Designing a minibinder against a doublecortin domain protein

The target is the doublecortin domain-containing protein of Rozella allomycis, possibly just one domain of it.

Target sequence: MPPSDVFSRLTNTSTYTGTHKEKLNALKKAEKPISIILFRNGDKNDQGYKLMVKNFRTFDQVLRCATENVKLITGPVKKIYKSDLKTRIRSIDEFQDGECYLCCSGEAPNPGRLPTAMKVENQ

Starting binder sequence: SLFMRLLIELIRRILRRLRREGVESEEDIQEVTYDVIDEFEDENPNYPELMEEVREEAIALVRRIFFN

Backbone model:
Amino acid sequence: MPPSDVFSRLTNTSTYTGTHKEKLNALKKAEKPISIILFRNGDKNDQGYKLMVKNFRTFDQVLRCATENVKLITGPVKKIYKSDLKTRIRSIDEFQDGECYLCCSGEAPNPGRLPTAMKVENQ
Amino acid sequence: SLFMRLLIELIRRILRRLRREGVESEEDIQEVTYDVIDEFEDENPNYPELMEEVREEAIALVRRIFFN
């Protein structure tokens, strides 16, 4: 049986165009590297833990990674706050590139002992 | 090693302070631990990279003692 389909696969513009657009959009998302810096609540000298958001599919995976690497004395990382100490991050899509976040277990953020390396506000 | 001597001394100070102050809550243990670490780092300014390692290991040990 001759491989008559080799040329048609190369010339199938509708499938090629649709697949190429979908692959291009996926590449654009994969090429938007987002890194964040996670800080220990209560440790003024914490230098932060850099985390590449693309390495994680779920927020729970981020919490598990933070638990192992941020190492809160109060327990596992249960809450991640923006630098305003009031806005809680609940999904991966809420992370912003280059931003600092504060990790807590069950306790509230301690504004009197914020890490000095943590950037508190942009404006 | 200098690392182990500094680490052992830091842990001794943390545990002594925790016992002296009678702290039991997780938040108080955390607060006292970081207070002692901050003081200890101020006393040893000549070893910044070593003190970072000592600090991280001390935090890990306190966490293991109270939350393992």
């Amino acid at each position: 049986m001759p491989p008559s389909d080799v040329f048609s696969r190369l010339t199938n513009t509708s499938t090629y165009t649709g697949t190429h657009k979908e692959k291009l959009n996926a590449l654009k998302k994969a090429e938007k590297p987002i890194s964040i810096i996670l800080f220990r609540n209560g440790d003024k000298n914490d230098q932060g833990y850099k985390l590449m958001v693309k390495n994680f599919r779920t927020f729970d995976q981020v919490l598990r990674c933070a638990t192992e690497n941020v190492k809160l004395i109060t327990g596992p990382v249960k809450k991640i706050y923006k630098s305003d100490l009031k806005t809680r991050i609940r999904s991966i899509d809420e992370f912003q590139d280059g931003e600092c976040y504060l990790c807590c277990s069950g306790e509230a953020p301690n504004p009197g002992r914020l890490p000095t390396a943590m950037k508190v506000e942009n404006q | 090693s200098l690392f182990m001597r500094l680490l052992i001394e830091l842990i001794r100070r943390i545990l002594r302070r925790l016992r002296r102050e009678g702290v039991e809550s997780e938040e108080d243990i955390q607060e006292v631990t970081y207070d002692v670490i901050d003081e200890f780092e101020d006393e040893n300014p000549n070893y910044p990279e070593l003190m970072e390692e000592v600090r991280e290991e001390a935090i890990a040990l306190v966490r293991r003692i109270f939350f393992n």

Nothing here is measured: every structure and every effect on binding is a computed prediction.

Trial 1 makes two changes to the binder, Y34N in helix 2 and F67W in helix 3. The way I see it, the pair is a predicted loss for binding. Neither the start nor the variant has a reliable placement on the target, so there are no contacts to explain the result. The start remains the incumbent, the best design so far.

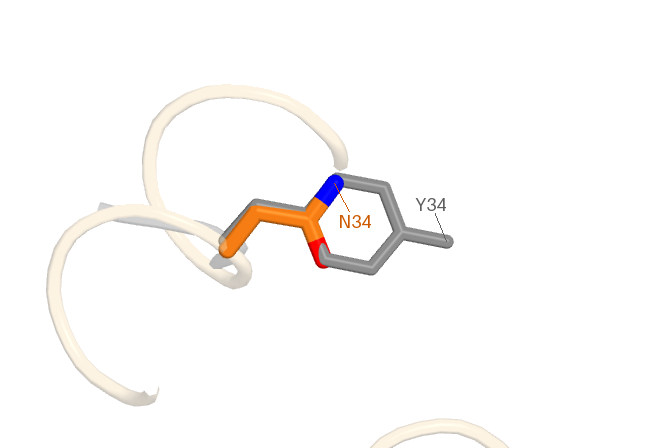
Y34N, with the old binder laid onto the new pose and no target residue near enough to draw; close-ups show the old side chain in gray, the new in orange and target residues in blue. Only one of the repeated predictions is pictured each time, with dashes for its possible hydrogen bonds; the text counts only contacts that most of the models share.

Trial 2 is Q30N in helix 2, which appears highly beneficial to predicted binding. The binder now settles into a definite position, with its N30 hydrogen bonding to the backbone of target N41 and resting against target T74. Asparagine is glutamine shortened by one carbon, so it probably holds the same amide at a better distance and with less freedom to wander. Q30N is carried forward.

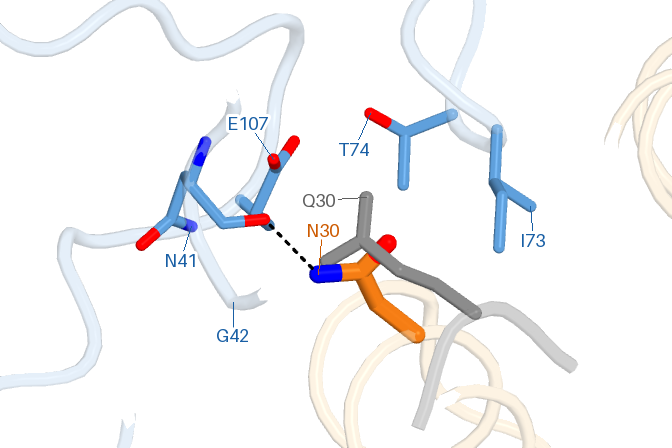
Q30N with target N41, G42, I73, T74 and E107.

Trial 3 is the neighboring change E31N, and with it the binder is predicted to bind more tightly. The old glutamate only grazes target N110 and R113, whereas the asparagine hydrogen bonds to N110 and lies against R113. A short, neutral amide seems to fit here better than an acid whose charge goes unused. E31N joins the incumbent.

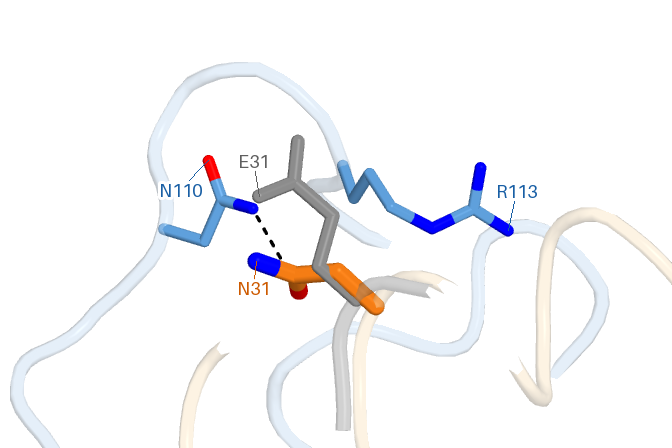
E31N with target N110 and R113.

For trial 4, consider N30E with R63V, which greatly worsens predicted binding. The variant no longer docks convincingly. Glutamate cannot donate a hydrogen bond to the backbone of target N41 as asparagine can, and valine may be too short to reach target I73 from helix 3 as the arginine does. Either could be responsible, and both are discarded.

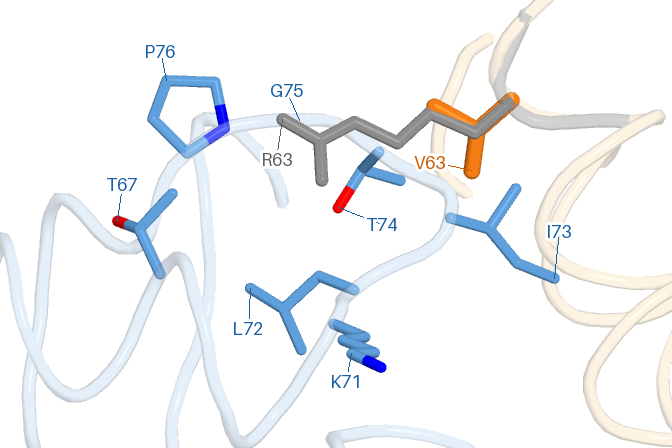
R63V laid onto the earlier design's pose, with target T67, K71, L72, I73, T74, G75 and P76.

Trial 5 combines E27I and T33E, both in helix 2. I read this as a large loss for predicted binding. In the incumbent, binder E27 sits against target E107 and binder T33 against target I73, while the variant has no dependable placement. Pressing a charged glutamate onto an isoleucine is plausibly costly, but the two changes cannot be separated. Neither is kept.

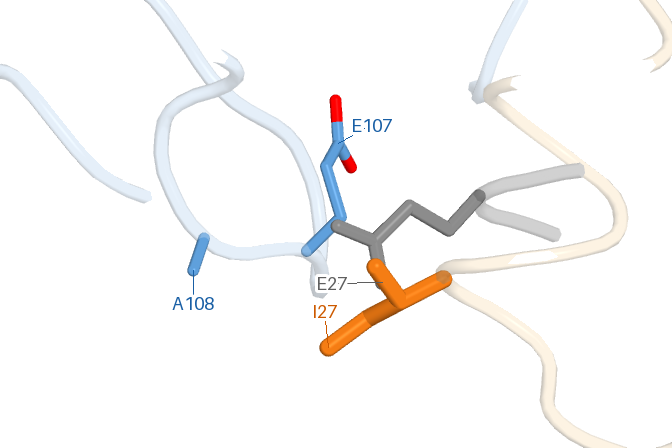
E27I with target E107 and A108.

Trial 6 brings E27H, N31W and I59H, which together appear very detrimental to modelled binding. Binder H27 still meets target E107. The new tryptophan spreads over target N41, G42, E107 and N110 but gives up the hydrogen bond to N110. In helix 3, binder H59 keeps target I73, adds R40 and hydrogen bonds to the backbone of K71.

Elsewhere, binder N30 loses its bond to target N41, binder R55 loses its salt bridge to target D43, and binder E56 comes near that same acid. Touching more of the target apparently does not make up for these disruptions, and the incumbent stands.

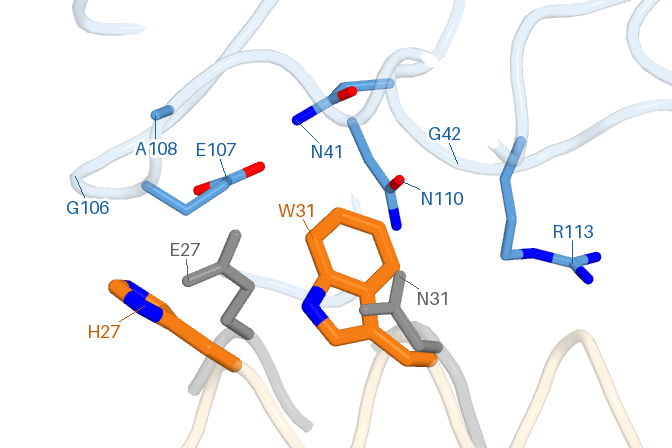
N31W and E27H with target N41, G42, G106, E107, A108, N110 and R113.

Trial 7 makes E27F, N31Y and Y34I, and the binder is expected to bind far less tightly. Its position on the target becomes uncertain. The changes put rings beside target E107 and N110 and remove the tyrosine that covers target G42, D43 and I73. So much reshaping of helix 2 may spoil its fit, though no single change can be blamed. All are dropped.

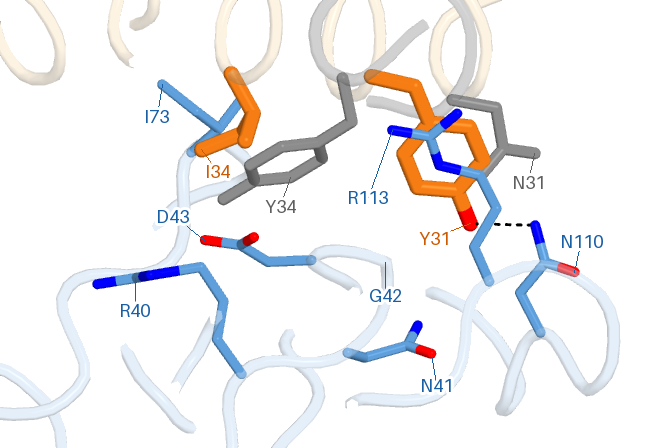
Y34I and N31Y with target R40, N41, G42, D43, I73, N110 and R113.

For trial 8, consider I59R, which tends to worsen predicted binding. Like the isoleucine, the arginine touches target I73, and it adds a hydrogen bond to the backbone of target K71. However, it also lies against the positive target R40 without gaining a salt bridge. Binder E56 nears target D43, binder N31 leaves target R113, and binder D38 loses its hydrogen bond to target N45. In this setting the new charge seems poorly compensated, and the change is not kept.

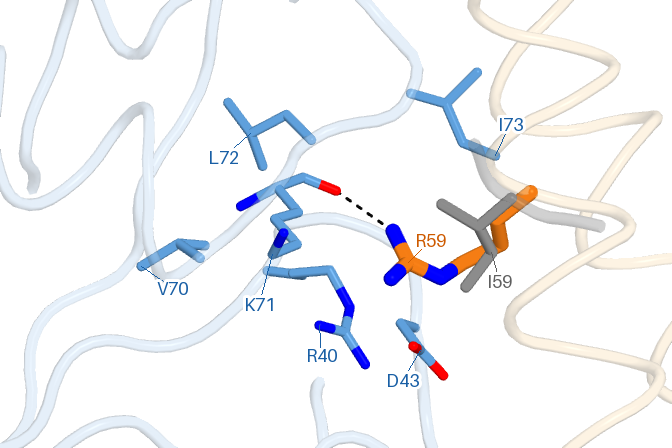
I59R with target R40, D43, V70, K71, L72 and I73.

Trial 9 is E57R in helix 3. To my eye, this is a non-event for predicted binding. Neither side chain has a lasting contact with the target, which probably explains why even a reversal of charge is tolerated. The incumbent keeps E57.

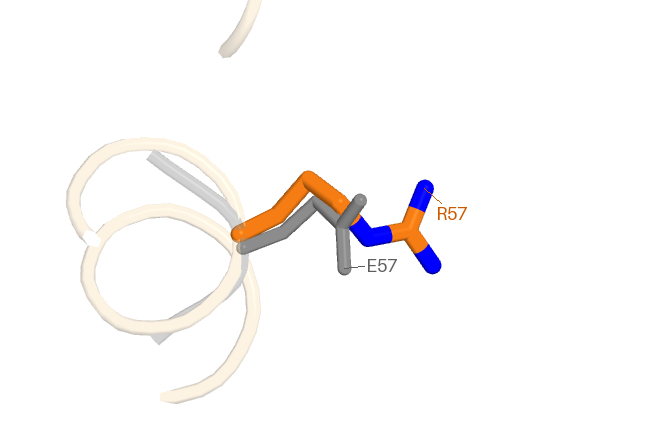
E57R, with no target residue near enough to draw.

Trial 10 is E41K in helix 2, which appears strongly detrimental to predicted binding. The glutamate hydrogen bonds to target N45, and the lysine finds no steady partner. One turn away, binder D38 loses its salt bridge to target R113 and ends up near the acidic target D43. The damage may come more from the positive charge disturbing this neighbor than from the missing hydrogen bond. The change is rejected.

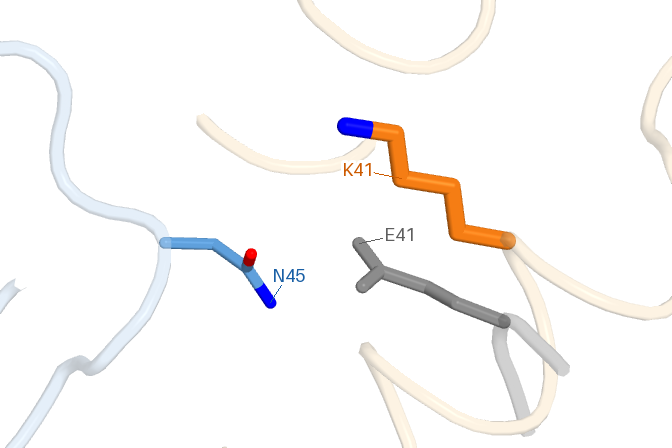
E41K with target N45.

Trial 11 is Y34V, with which the binder is predicted to bind much less tightly. The tyrosine lies across target G42, D43 and I73, and with valine no trustworthy complex emerges. Glycine leaves the target backbone exposed, offering a surface that a flat ring can cover and a short, branched side chain probably cannot. This agrees with the losses in trials 1 and 7, where Y34 is replaced alongside other changes. The tyrosine stays.

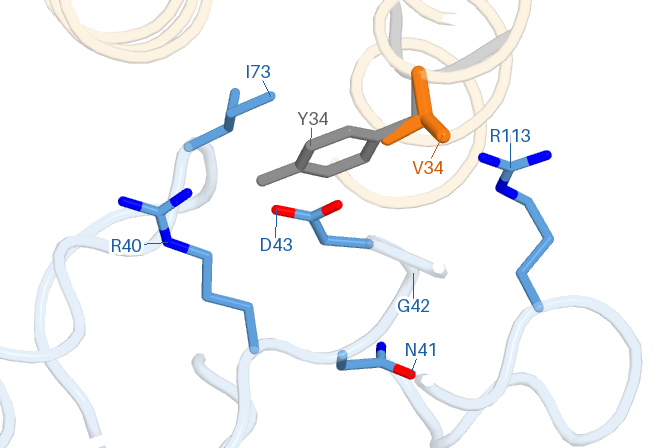
Y34V laid onto the earlier design's pose, with target R40, N41, G42, D43, I73 and R113.

For trial 12, consider E27R with D38E, which sharply worsens modelled binding. Despite its opposite charge, binder R27 only brushes target E107. Binder E38 keeps the salt bridge to target R113 and adds one to K44, but no longer hydrogen bonds to N45. Meanwhile binder N31 and V62 slip off target R113 and I73 respectively, and binder E56 approaches target D43. The longer side chains may shift the binder enough to outweigh the new salt bridge. Neither is kept.

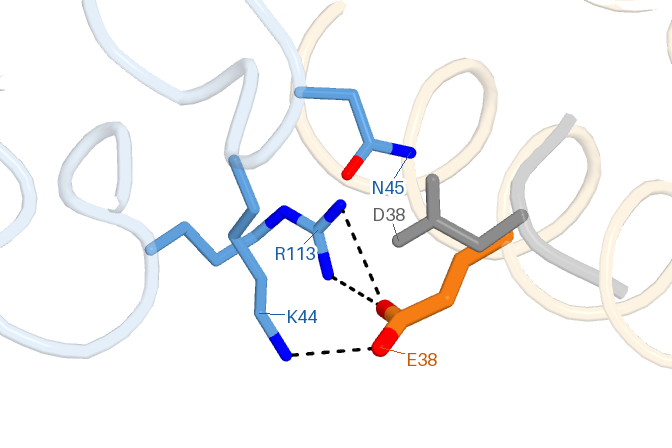
D38E with target K44, N45 and R113.

Trial 13 is R55N in helix 3. As I see it, this is a heavy loss for predicted binding. The arginine forms a salt bridge with target D43, although it also sits near the like-charged target R40. With the short, neutral asparagine, the binder has no convincing placement. I infer that a positive partner for D43 is worth the nearby repulsion. R55 stays.

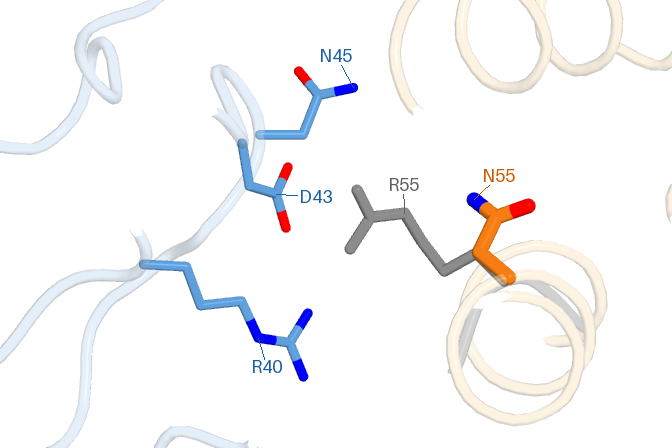
R55N laid onto the earlier design's pose, with target R40, D43 and N45.

Trial 14 is F67V, near the end of helix 3, and it appears highly detrimental to computed binding. The phenylalanine covers target I73 and T74, while the valine meets T74 and G75 and misses I73. Binder R63 picks up target K71, but binder N31 loses target R113. The likely cost is less hydrophobic cover for I73, and the incumbent keeps F67.

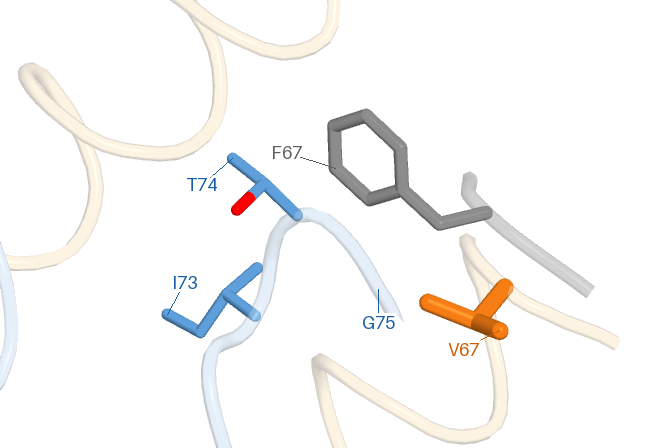
F67V with target I73, T74 and G75.

Trial 15 makes N31K and R63K, and the binder is expected to bind far less tightly. Binder K31 loses the hydrogen bond to target N110 and makes only glancing contact with it and with the positive target R113. Binder K63 keeps target I73 and adds G75, while binder D38 loses its bond to target N45. The contacts cast more suspicion on N31K, but this trial cannot isolate it. Both are discarded.

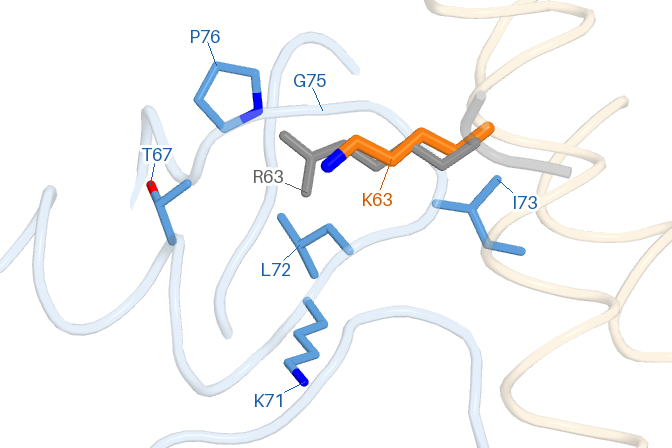
R63K with target T67, K71, L72, I73, G75 and P76.

For trial 16, consider E27A, which tends to improve predicted binding. The glutamate lies against target E107, acid against acid, and the alanine scarcely reaches it. Alanine also favors a helix, so it may relieve an awkward contact at little cost. Isoleucine, histidine, phenylalanine and arginine here all belong to losing combinations, which fits a preference for a small residue without proving it. E27A enters the incumbent.

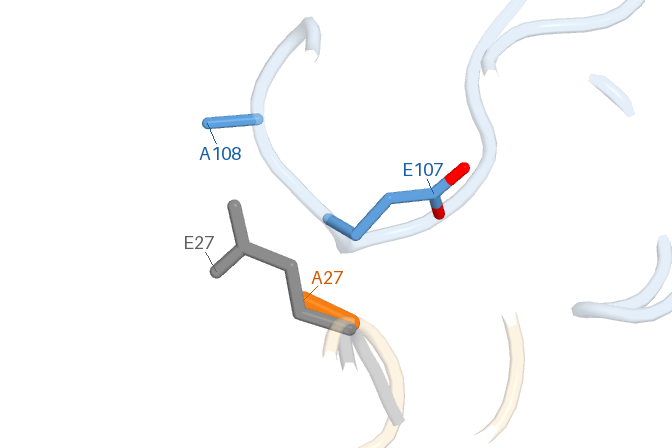
E27A with target E107 and A108.

Trial 17 is the adjacent change E26A. I take this to be a non-event for predicted binding. It removes another negative charge near target E107 and leaves an alanine that just skims target T74. That repulsion is apparently unimportant, and the incumbent keeps E26.

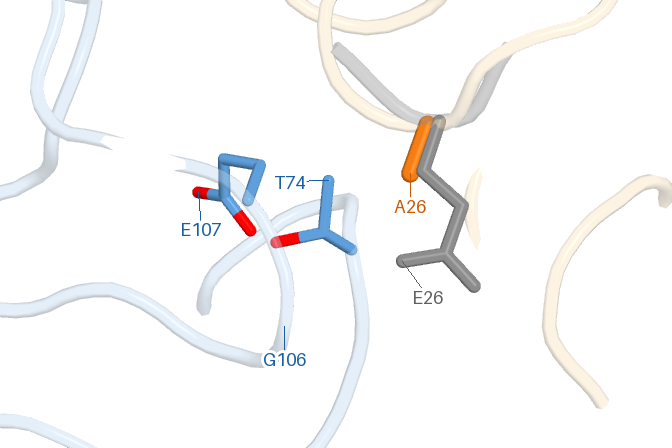
E26A with target T74, G106 and E107.

Trial 18 combines E26A, I59R and N68Q, which together appear beneficial to predicted binding. Binder A26 again skims target T74, and position 68, in the binder's terminal loop, has no stable contact before or after. Binder R59 again lies against target R40 and I73, but this time it forms a salt bridge with target D43. Binder R55 withdraws from both D43 and R40, and binder E56 switches its salt bridge from target R40 to K71.

This new pairing of charges may be why the arginine is acceptable here and not in trial 8. The incumbent has also acquired A27 since then, so no one change earns the credit. All three are carried forward.

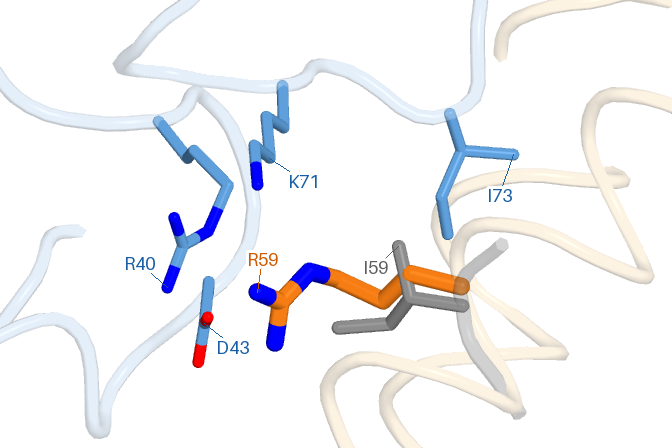
I59R with target R40, D43, K71 and I73.

Trial 19 makes E41V and E53R, and with them the binder is predicted to bind more tightly. Binder V41 gives up the hydrogen bond to target N45, and position 53 in helix 3 has no steady contact either way. Binder R55 now rests against N45, while a backbone hydrogen bond from binder Y34 to target R113 disappears. These contacts do not readily explain the gain. They do suggest that the bond from E41 is dispensable, so its loss alone is unlikely to explain trial 10. Both changes are kept.

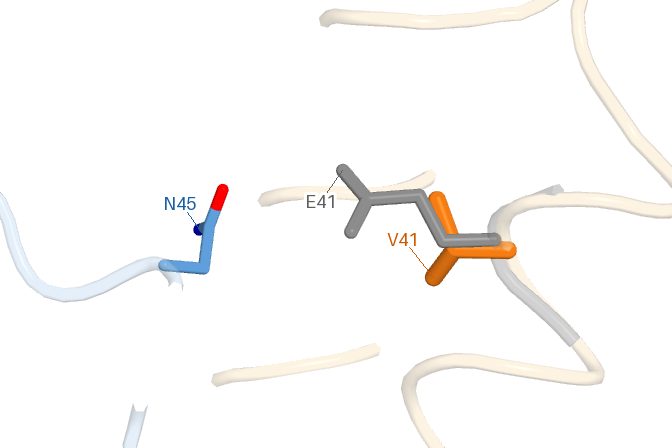
E41V with target N45.

This last incumbent is the best design overall. It carries E26A, E27A, Q30N, E31N, E41V, E53R, I59R and N68Q, has a confidently modelled interface, and is predicted to bind far better than the start.

Final binder sequence: SLFMRLLIELIRRILRRLRREGVESAADINNVTYDVIDEFVDENPNYPELMERVREEARALVRRIFFQ

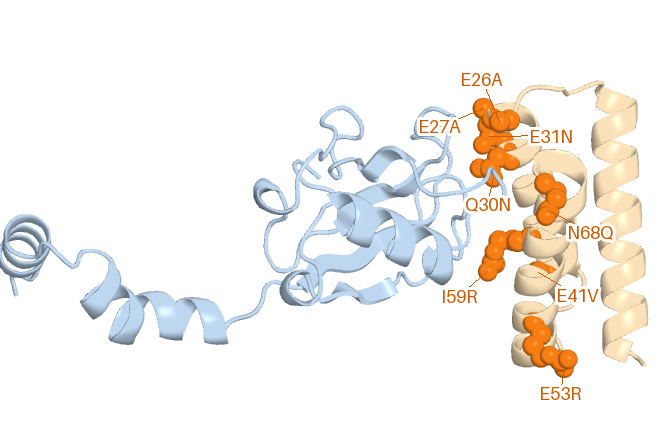
The final complex, with the target in pale blue, the binder in pale orange and side chains that differ from the start as orange spheres.

What the predictions favor against this target is, first, a well-covered I73. Binder T33 and Y34 reach it from helix 2, and R59, V62, R63 and F67 from helix 3, with R63 also hydrogen bonding to the backbone of target L72. The aromatic rings at binder positions 34 and 67 seem especially valuable, since valine at either brings a large predicted loss.

Beside that patch, the predictions favor short amides at binder positions 30 and 31, which hydrogen bond to the backbone of target N41 and to target N110. They also favor matched charges: binder D35 and D38 with target R113, binder E56 with target K71, and a binder arginine with target D43, supplied by position 55 or, in the final design, 59. Facing target E107, a small neutral residue does best at binder position 27, while position 57 tolerates either charge.

The things to avoid, by these predictions, are shrinking the aromatic residues, putting lysine at binder position 41 and leaving target D43 without a positive partner. Bulky or charged replacements at binder positions 27, 30 and 31 are suspect too, though that evidence comes mostly from combined changes. An added contact deserves little trust when it unsettles those already in place.